Scientist: The site on the target, FliT from Burkholderiaceae, is a largely helical surface where hydrocarbon and aromatic side chains lie among charged ones. A binder has to cover the greasy parts without stranding a charge away from water or a partner. I have a series of variants of a 94-residue minibinder to compare.

The target is: MTEERDAINQTQLVKQVYELTKAIEHAAGLADWQRAAELVDERSPLLMSIAAEQEPVALEMIRYIQSVDSATVEQAQRSQAELETEYRAAMDRTRAAGQYHRVALL

The starting binder is: MSERERARRAALEAIEAIERLLEEYPNDPRAIRLALRYYILAVALVEALSPEERERFRRAVERAGEQYERQLAQIQRVLERGGGFSRDFLRPFA

Structure prediction before any mutation:
Amino acid sequence: MTEERDAINQTQLVKQVYELTKAIEHAAGLADWQRAAELVDERSPLLMSIAAEQEPVALEMIRYIQSVDSATVEQAQRSQAELETEYRAAMDRTRAAGQYHRVALL
Amino acid sequence: MSERERARRAALEAIEAIERLLEEYPNDPRAIRLALRYYILAVALVEALSPEERERFRRAVERAGEQYERQLAQIQRVLERGGGFSRDFLRPFA
Repeated sequence: MTEERDAINQTQLVKQVYELTKAIEHAAGLADWQRAAELVDERSPLLMSIAAEQEPVALEMIRYIQSVDSATVEQAQRSQAELETEYRAAMDRTRAAGQYHRVALL
Repeated sequence: MSERERARRAALEAIEAIERLLEEYPNDPRAIRLALRYYILAVALVEALSPEERERFRRAVERAGEQYERQLAQIQRVLERGGGFSRDFLRPFA
């Protein structure tokens, strides 16, 4: 029946999102943010197609996806902070050196 | 060889390292971080460079800044879309 076919299709959709979520976590773990961003963009329309009602097995996958995504976001926040801190430190050292070589980098 | 010439060579080697890192590892934040360390060394020795060599250095720094901004943009895309299920999506389940 149509309702059974819709339930099977939704479970398969959630499984596709689950696999993409694992791939995003893997890319983020390697600090490959270009790949992670590409995968997040690929996953986004599939997420939008997930309906509110889901079979119990799909709900378990959704809870896992939420858990992994939370960890991935924390990794992204940490990487952003580290990169910004290093950049600021370099600019601060450049400013101190620039007192002797004011025209070097403007 | 003079001290000025040794400084010039060290500065050019640092610039070349920046250029190589950015070319070979365009999507690796660790490469950007290492390039920033070479940048600090080249700045300290910039007096020994010719005007043409200083322009080469400026272009390398500009490229480093562009890749830094690109990396931040990639990270920001993950931050904006990496939370797969929004609070609104799960609202009917709560």

Colleague: All the structures, and every gain or loss in binding, come from calculations on predicted complexes rather than from measurement.

Scientist: Take F89V, in binder helix 4. The phenylalanine has no consistent contact with the target.

Colleague: The calculation favors it, so V89 enters the working design, the basis for comparison. The valine only grazes target A52, but binder F93 now rests against target Q54. A smaller side chain may let the neighboring stretch settle more closely.

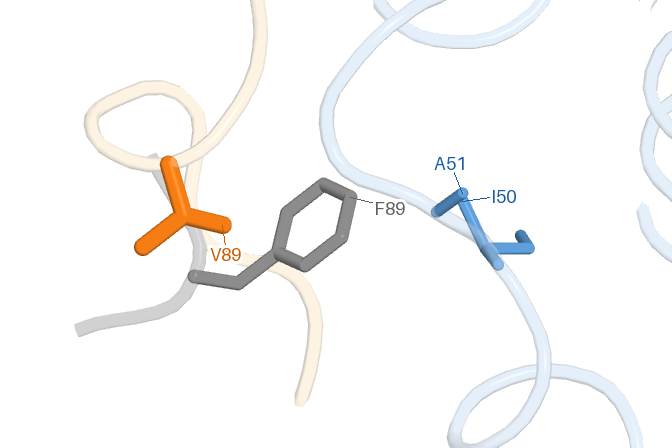
F89V near target I50 and A51, with the old side chain gray, the new one orange and target residues blue. These views use one predicted model apiece and draw its polar contacts as dashes; the text goes by what most predictions agree on, which may be fewer bonds.

Scientist: What about I75P? In helix 3, the isoleucine lies against target W33, A76, S79 and Q80.

Colleague: That is strongly disfavored. Proline keeps those partners except S79, but the binder shifts, and its P29 and R33 lose target L83. Proline lacks the amide hydrogen that a helix uses, so it probably distorts this one.

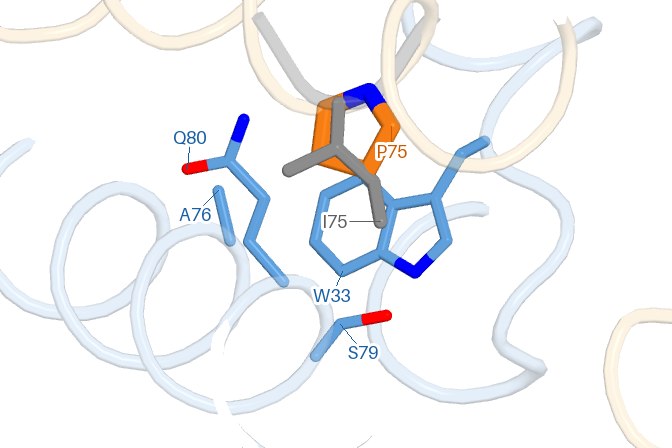
I75P with target W33, A76, S79 and Q80.

Scientist: On the same helix, L72R replaces a leucine touching target L83 and E84.

Colleague: The calculation is indifferent, and the leucine stays. Arginine just brushes target L83, while binder Y68 gains a hydrogen bond to target E84 and binder F85 loses some packing. Gains and losses may cancel.

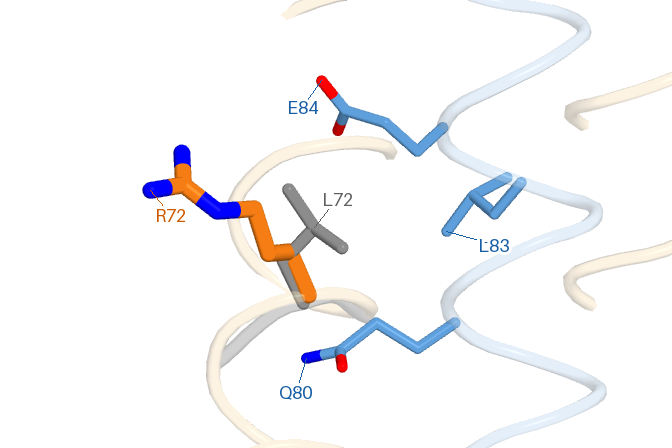
L72R beside target Q80, L83 and E84.

Scientist: How do V78W and G82I fare together? V78, in helix 3, contacts target W33, A36 and A37, and the backbone of loop residue G82 hydrogen bonds to target R43.

Colleague: The pair is disfavored. Tryptophan reaches additional target residues, including I24 and T72, and isoleucine meets target V40 and V73 but loses the backbone bond. The binder moves, breaking the bond from its N27 to target Q34. The added bulk seems to displace it, though neither change can be blamed alone.

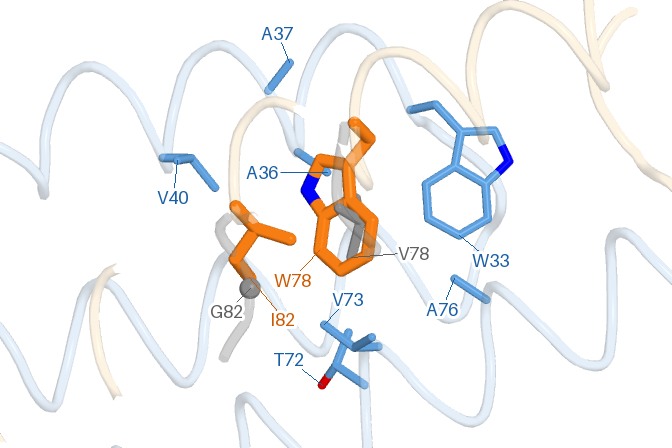
V78W and G82I among target W33, A36, A37, V40, T72, V73 and A76.

Scientist: And G82A alone, at that glycine bonded to target R43?

Colleague: It comes out about even and is not kept. Alanine trades the bond for contact with target D69. Glycine therefore appears dispensable, at least when its replacement is small.

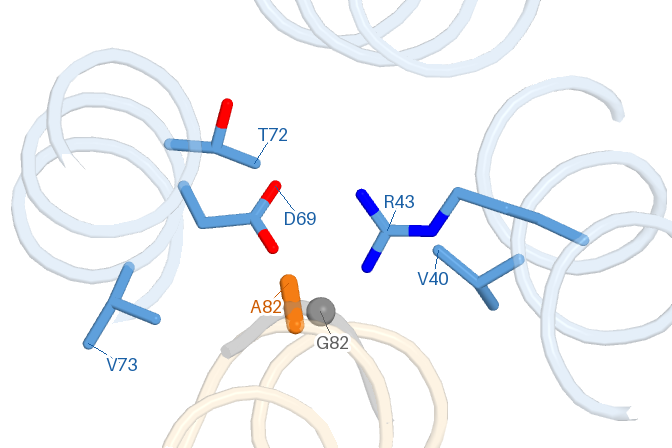
G82A with target V40, R43, D69, T72 and V73.

Scientist: In helix 4, consider L90A with R91M. L90 touches target A52 and I62. R91 lies against target A52 and E53 and makes backbone hydrogen bonds with A52 and Q54.

Colleague: The calculation strongly disfavors this design and cannot place it reliably, so its contacts are unknown. Trimming the leucine may remove hydrophobic support, or replacing the arginine may unsettle the backbone pairing. The two effects cannot be separated.

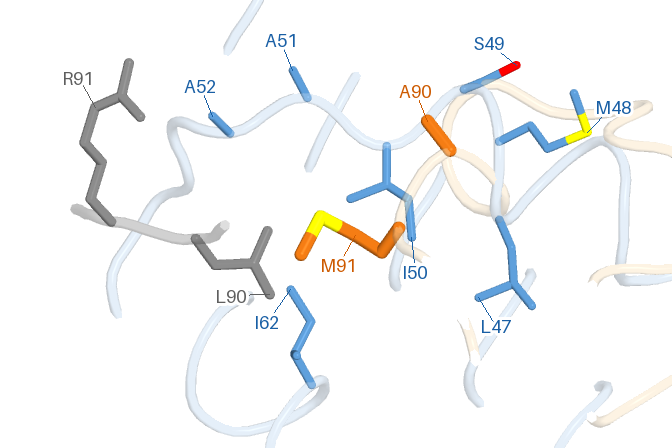
L90A and R91M laid onto the earlier design's pose, near target L47, I50, A52 and I62.

Scientist: V61A comes with Q71Y, both in helix 3. V61 contacts target V103, while Q71 only skims target W33 and L83.

Colleague: They are disfavored. Alanine just reaches target A104 and L105. Tyrosine packs against target W33 and L83 and hydrogen bonds to W33 and the A31 backbone, but binder P29 and R33 lose their hold on L83. The ring may crowd helix 2, although the smaller residue at 61 could also contribute.

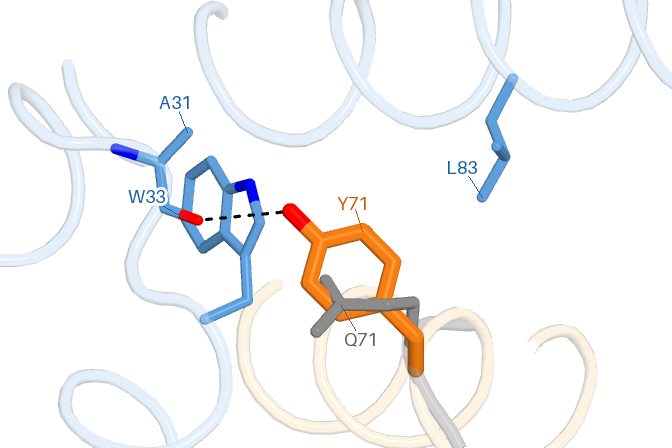
Q71Y with target A31, W33 and L83.

Scientist: What of R33Y with F93M? Binder R33, in helix 2, lies along target E82, L83 and E86, forming a salt bridge with E82. F93, in helix 4, touches target A7, E53, Q54 and E55 and pairs its backbone with Q54.

Colleague: This combination is strongly disfavored, with no dependable bound arrangement. It removes a charge from one patch and an aromatic ring from another, and either loss might be responsible.

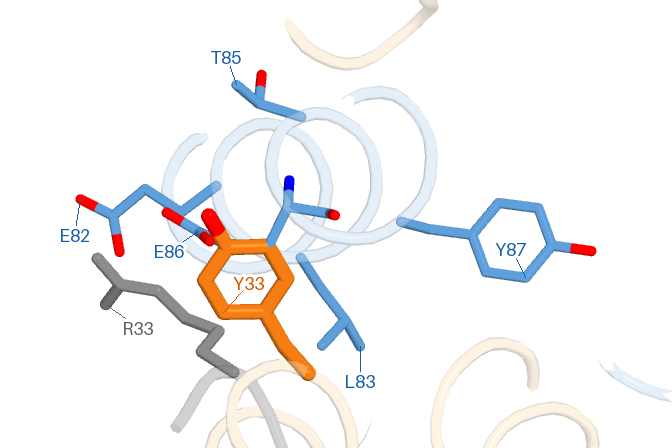
R33Y laid onto the earlier design's pose, near target E82, L83, E86 and Y87.

Scientist: Y68L changes a helix 3 tyrosine resting on target L83 and Y87.

Colleague: The calculation has no real preference, so tyrosine remains. Leucine keeps the same partners, suggesting that hydrophobic coverage is enough here without the ring or hydroxyl.

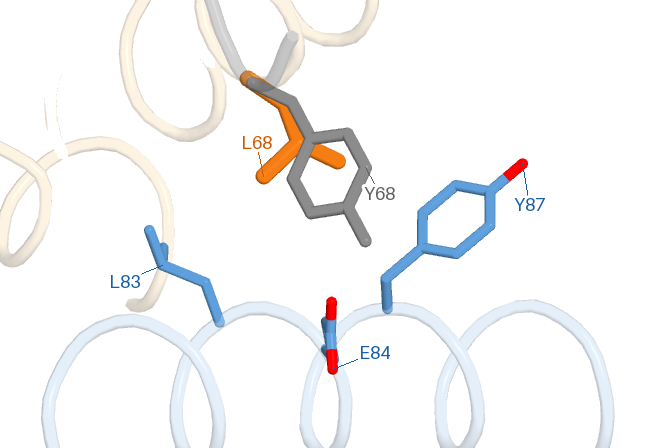
Y68L beside target L83, E84 and Y87.

Scientist: And R37P? That helix 2 arginine makes a salt bridge with target E86.

Colleague: It is strongly disfavored, and the binder's placement becomes uncertain. Proline removes the charge and probably disrupts the helix too, so this does not tell us what the salt bridge alone is worth.

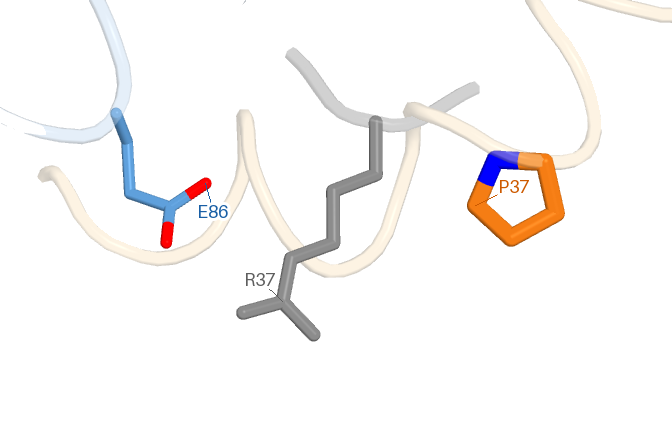
R37P laid onto the earlier design's pose, opposite target E86.

Scientist: R33A shortens the arginine that pairs with target E82 and lies against L83 and E86.

Colleague: The calculation strongly disfavors it and finds no trustworthy pose. Alanine suits helices, so the likely cause is the missing side chain, with its long reach and positive charge beside the target's glutamates.

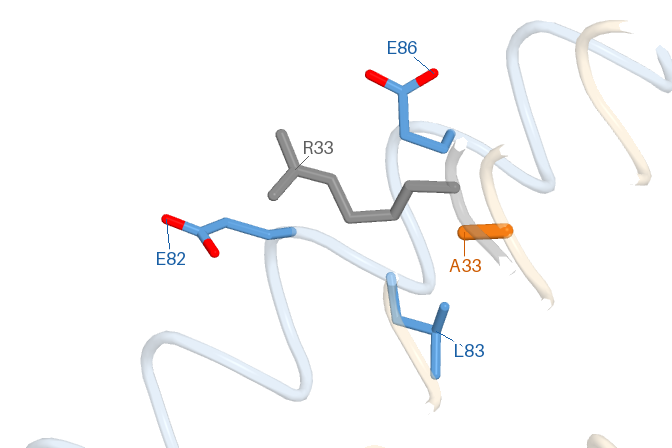
R33A laid onto the earlier design's pose, with target E82, L83 and E86.

Scientist: Then R33Y by itself, at the same arginine facing target E82, L83 and E86?

Colleague: Also strongly disfavored, again without a reliable placement. Bulk apparently cannot stand in for arginine at this acidic patch. This change would suffice to explain the earlier result with F93M, whose own effect remains unknown.

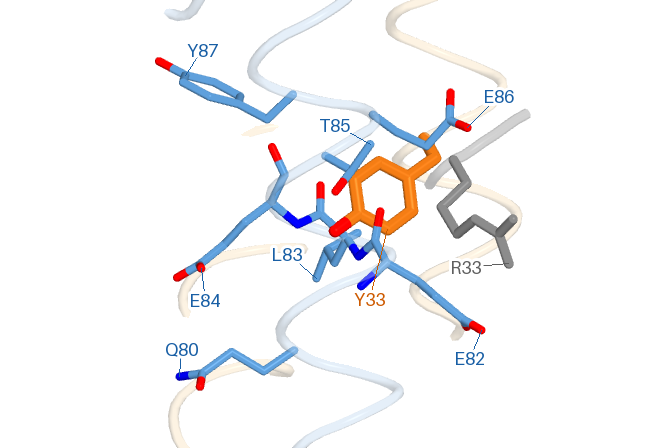
R33Y alone laid onto the earlier design's pose, near target E82, L83, E84, E86 and Y87.

Scientist: P29A sits at the start of helix 2, where the proline touches target A31, W33 and L83.

Colleague: That is favored, and A29 joins V89 in the working design. Its backbone hydrogen bonds to that of target A31, and binder R30 gains packing on target L30 and A31 plus a bond to the L30 backbone. Binder N27 loses its bond to target Q34. Alanine supplies the amide hydrogen that proline lacks, which plausibly allows the backbone pairing.

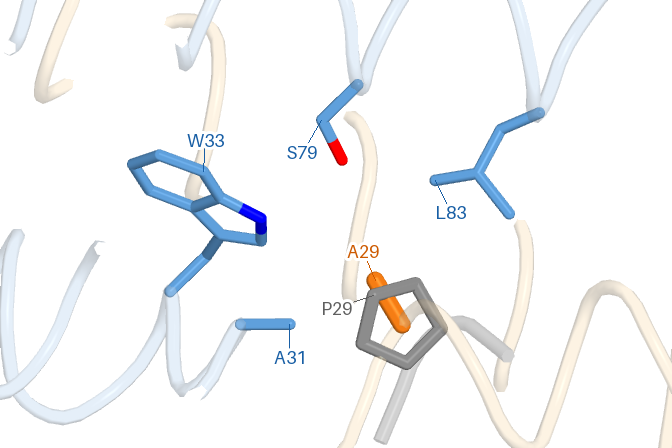
P29A with target A31, W33, S79 and L83.

Scientist: How about D28Y with Q74Y? Loop residue D28 lightly touches target L30 and A31, and Q74 in helix 3 contacts target W33, Q34 and A37.

Colleague: The calculation disfavors them. Y28 lies against target L30 and D32, and Y74 keeps the glutamine's partners. Despite new hydrogen bonds elsewhere, binder R30 loses target L30 and binder R37 loses packing on target E86. Helix 2 may sit less well, but neither change is isolated.

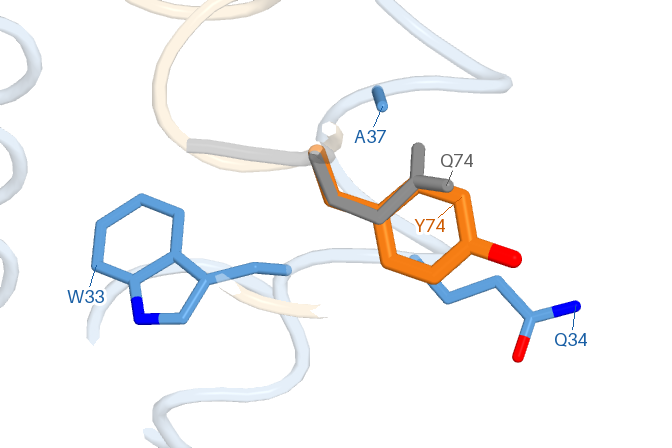
Q74Y beside target W33, Q34 and A37.

Scientist: F57L and V61Y are both in helix 3. In the working design, neither old residue has a persistent target contact.

Colleague: This pair is favored by the calculation, and both are carried forward. Y61 reaches target Y87, L57 still has no steady partner, and binder Q74 loses target A37. Added aromatic packing is a plausible reason, though an indirect contribution from L57 cannot be excluded.

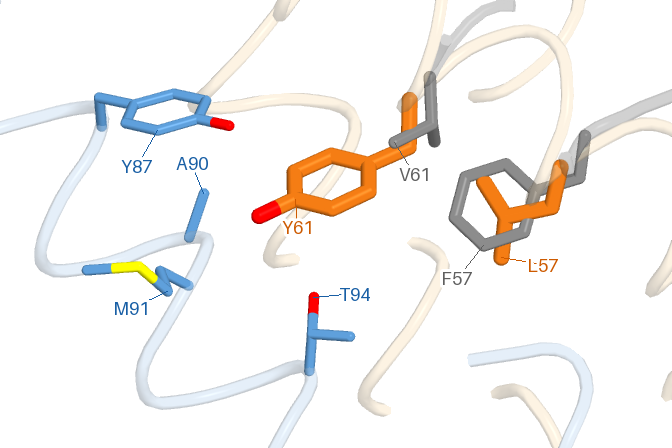
V61Y and F57L with target Y87, A90, M91 and T94.

Scientist: L36E changes a helix 2 leucine lying against target E86 and Y87.

Colleague: It is strongly disfavored. Glutamate scarcely reaches target A90, and binder A29 and R30 lose their bonds to the target backbone. A negative charge probably suffers beside target E86, while also giving up leucine's hydrophobic packing.

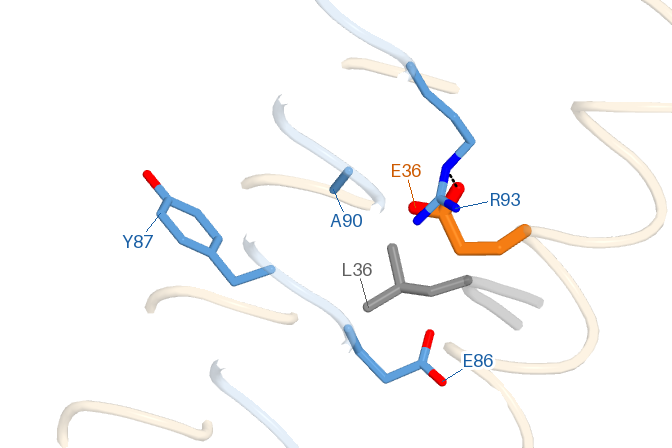
L36E among target E86, Y87, A90 and R93.

Scientist: What happens with S86D? This loop serine bonds through its backbone to target Q66.

Colleague: It is neither favored nor disfavored, and serine stays. Aspartate has no lasting target contact, which suggests that the bond contributes little.

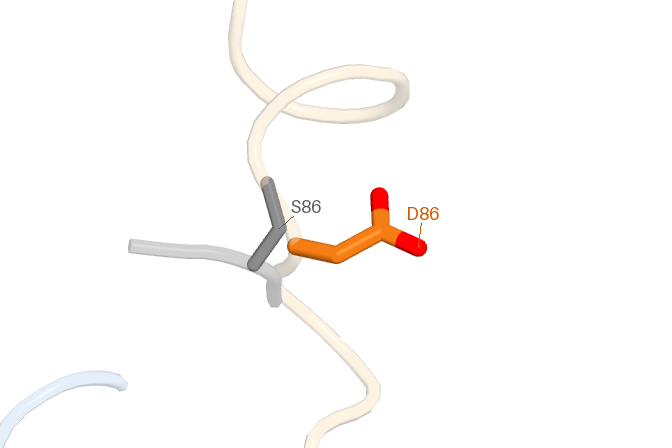
S86D, with no target residue close enough to be drawn.

Scientist: And L90I, at the helix 4 leucine now touching target I62?

Colleague: The calculation rates them about equal, so leucine is retained. Isoleucine only grazes target I50. A similar hydrophobe seems acceptable, but that does not settle whether alanine alone would be.

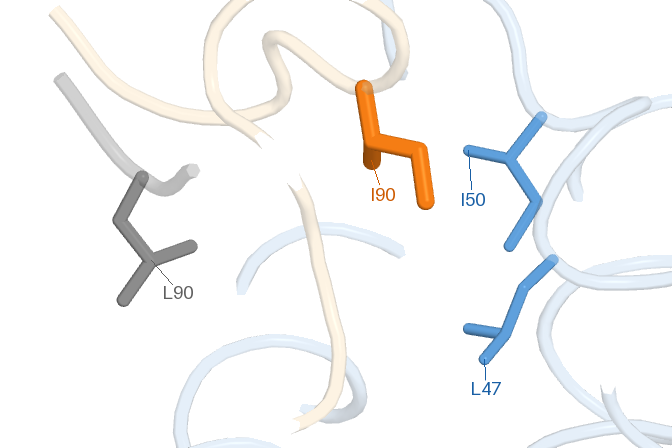
L90I near target L47 and I50, with the old binder laid onto the new pose.

Scientist: Consider E47R with R77K. E47, in helix 2, has no regular target partner. R77, in helix 3, touches target A37 and forms a salt bridge with D41.

Colleague: The result is essentially level, and neither is adopted. R47 finds no steady partner either, while lysine preserves the contact with target A37 and the bridge to D41. Either positive side chain appears to serve at 77.

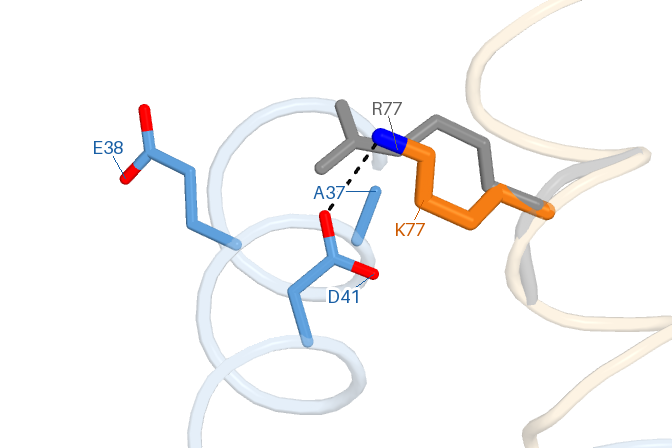
R77K with target A37, E38 and D41.

Scientist: Which design ranks highest overall?

Colleague: The one carrying F89V, P29A, F57L and V61Y. It is strongly favored over the start, and its interface is predicted with confidence.

Its sequence is: MSERERARRAALEAIEAIERLLEEYPNDARAIRLALRYYILAVALVEALSPEERERLRRAYERAGEQYERQLAQIQRVLERGGGFSRDVLRPFA

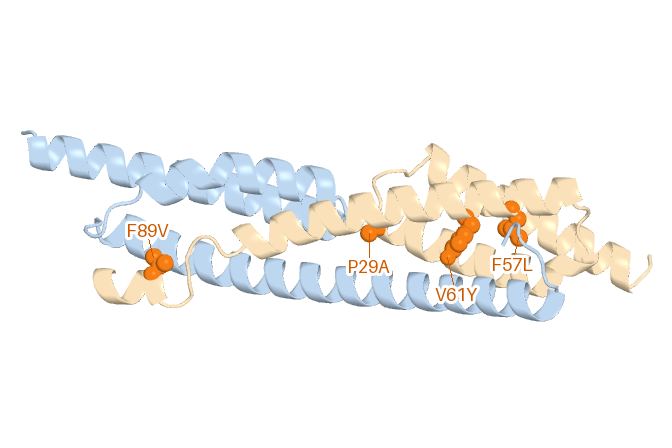
The whole final complex, with the target pale blue, the binder pale orange and side chains that differ from the start as orange spheres.

Scientist: So what does this target want from a binder?

Colleague: In binder helix 2, the predictions favor arginines at 33 and 37 facing target E82 and E86, with leucine at 36 between them. They prefer alanine to proline at 29, where the backbone can pair with target A31. In helix 3, they favor isoleucine over proline at 75 against target W33, and tyrosine at 61 against target Y87, judged only alongside leucine at 57. In helix 4, valine is preferred to phenylalanine at 89.

Binder V78, L79 and F85 cover further hydrophobic surface in the model, though their separate contributions are unknown. There is latitude at binder 68, 72, 82, 86 and 90, and either lysine or arginine at 77 can meet target D41.

The predictions argue against proline within the contacting helices, an acid at 36, and alanine or tyrosine at 33. They also disfavor the paired changes that put larger rings around target W33, where any new contacts come with losses elsewhere on the interface.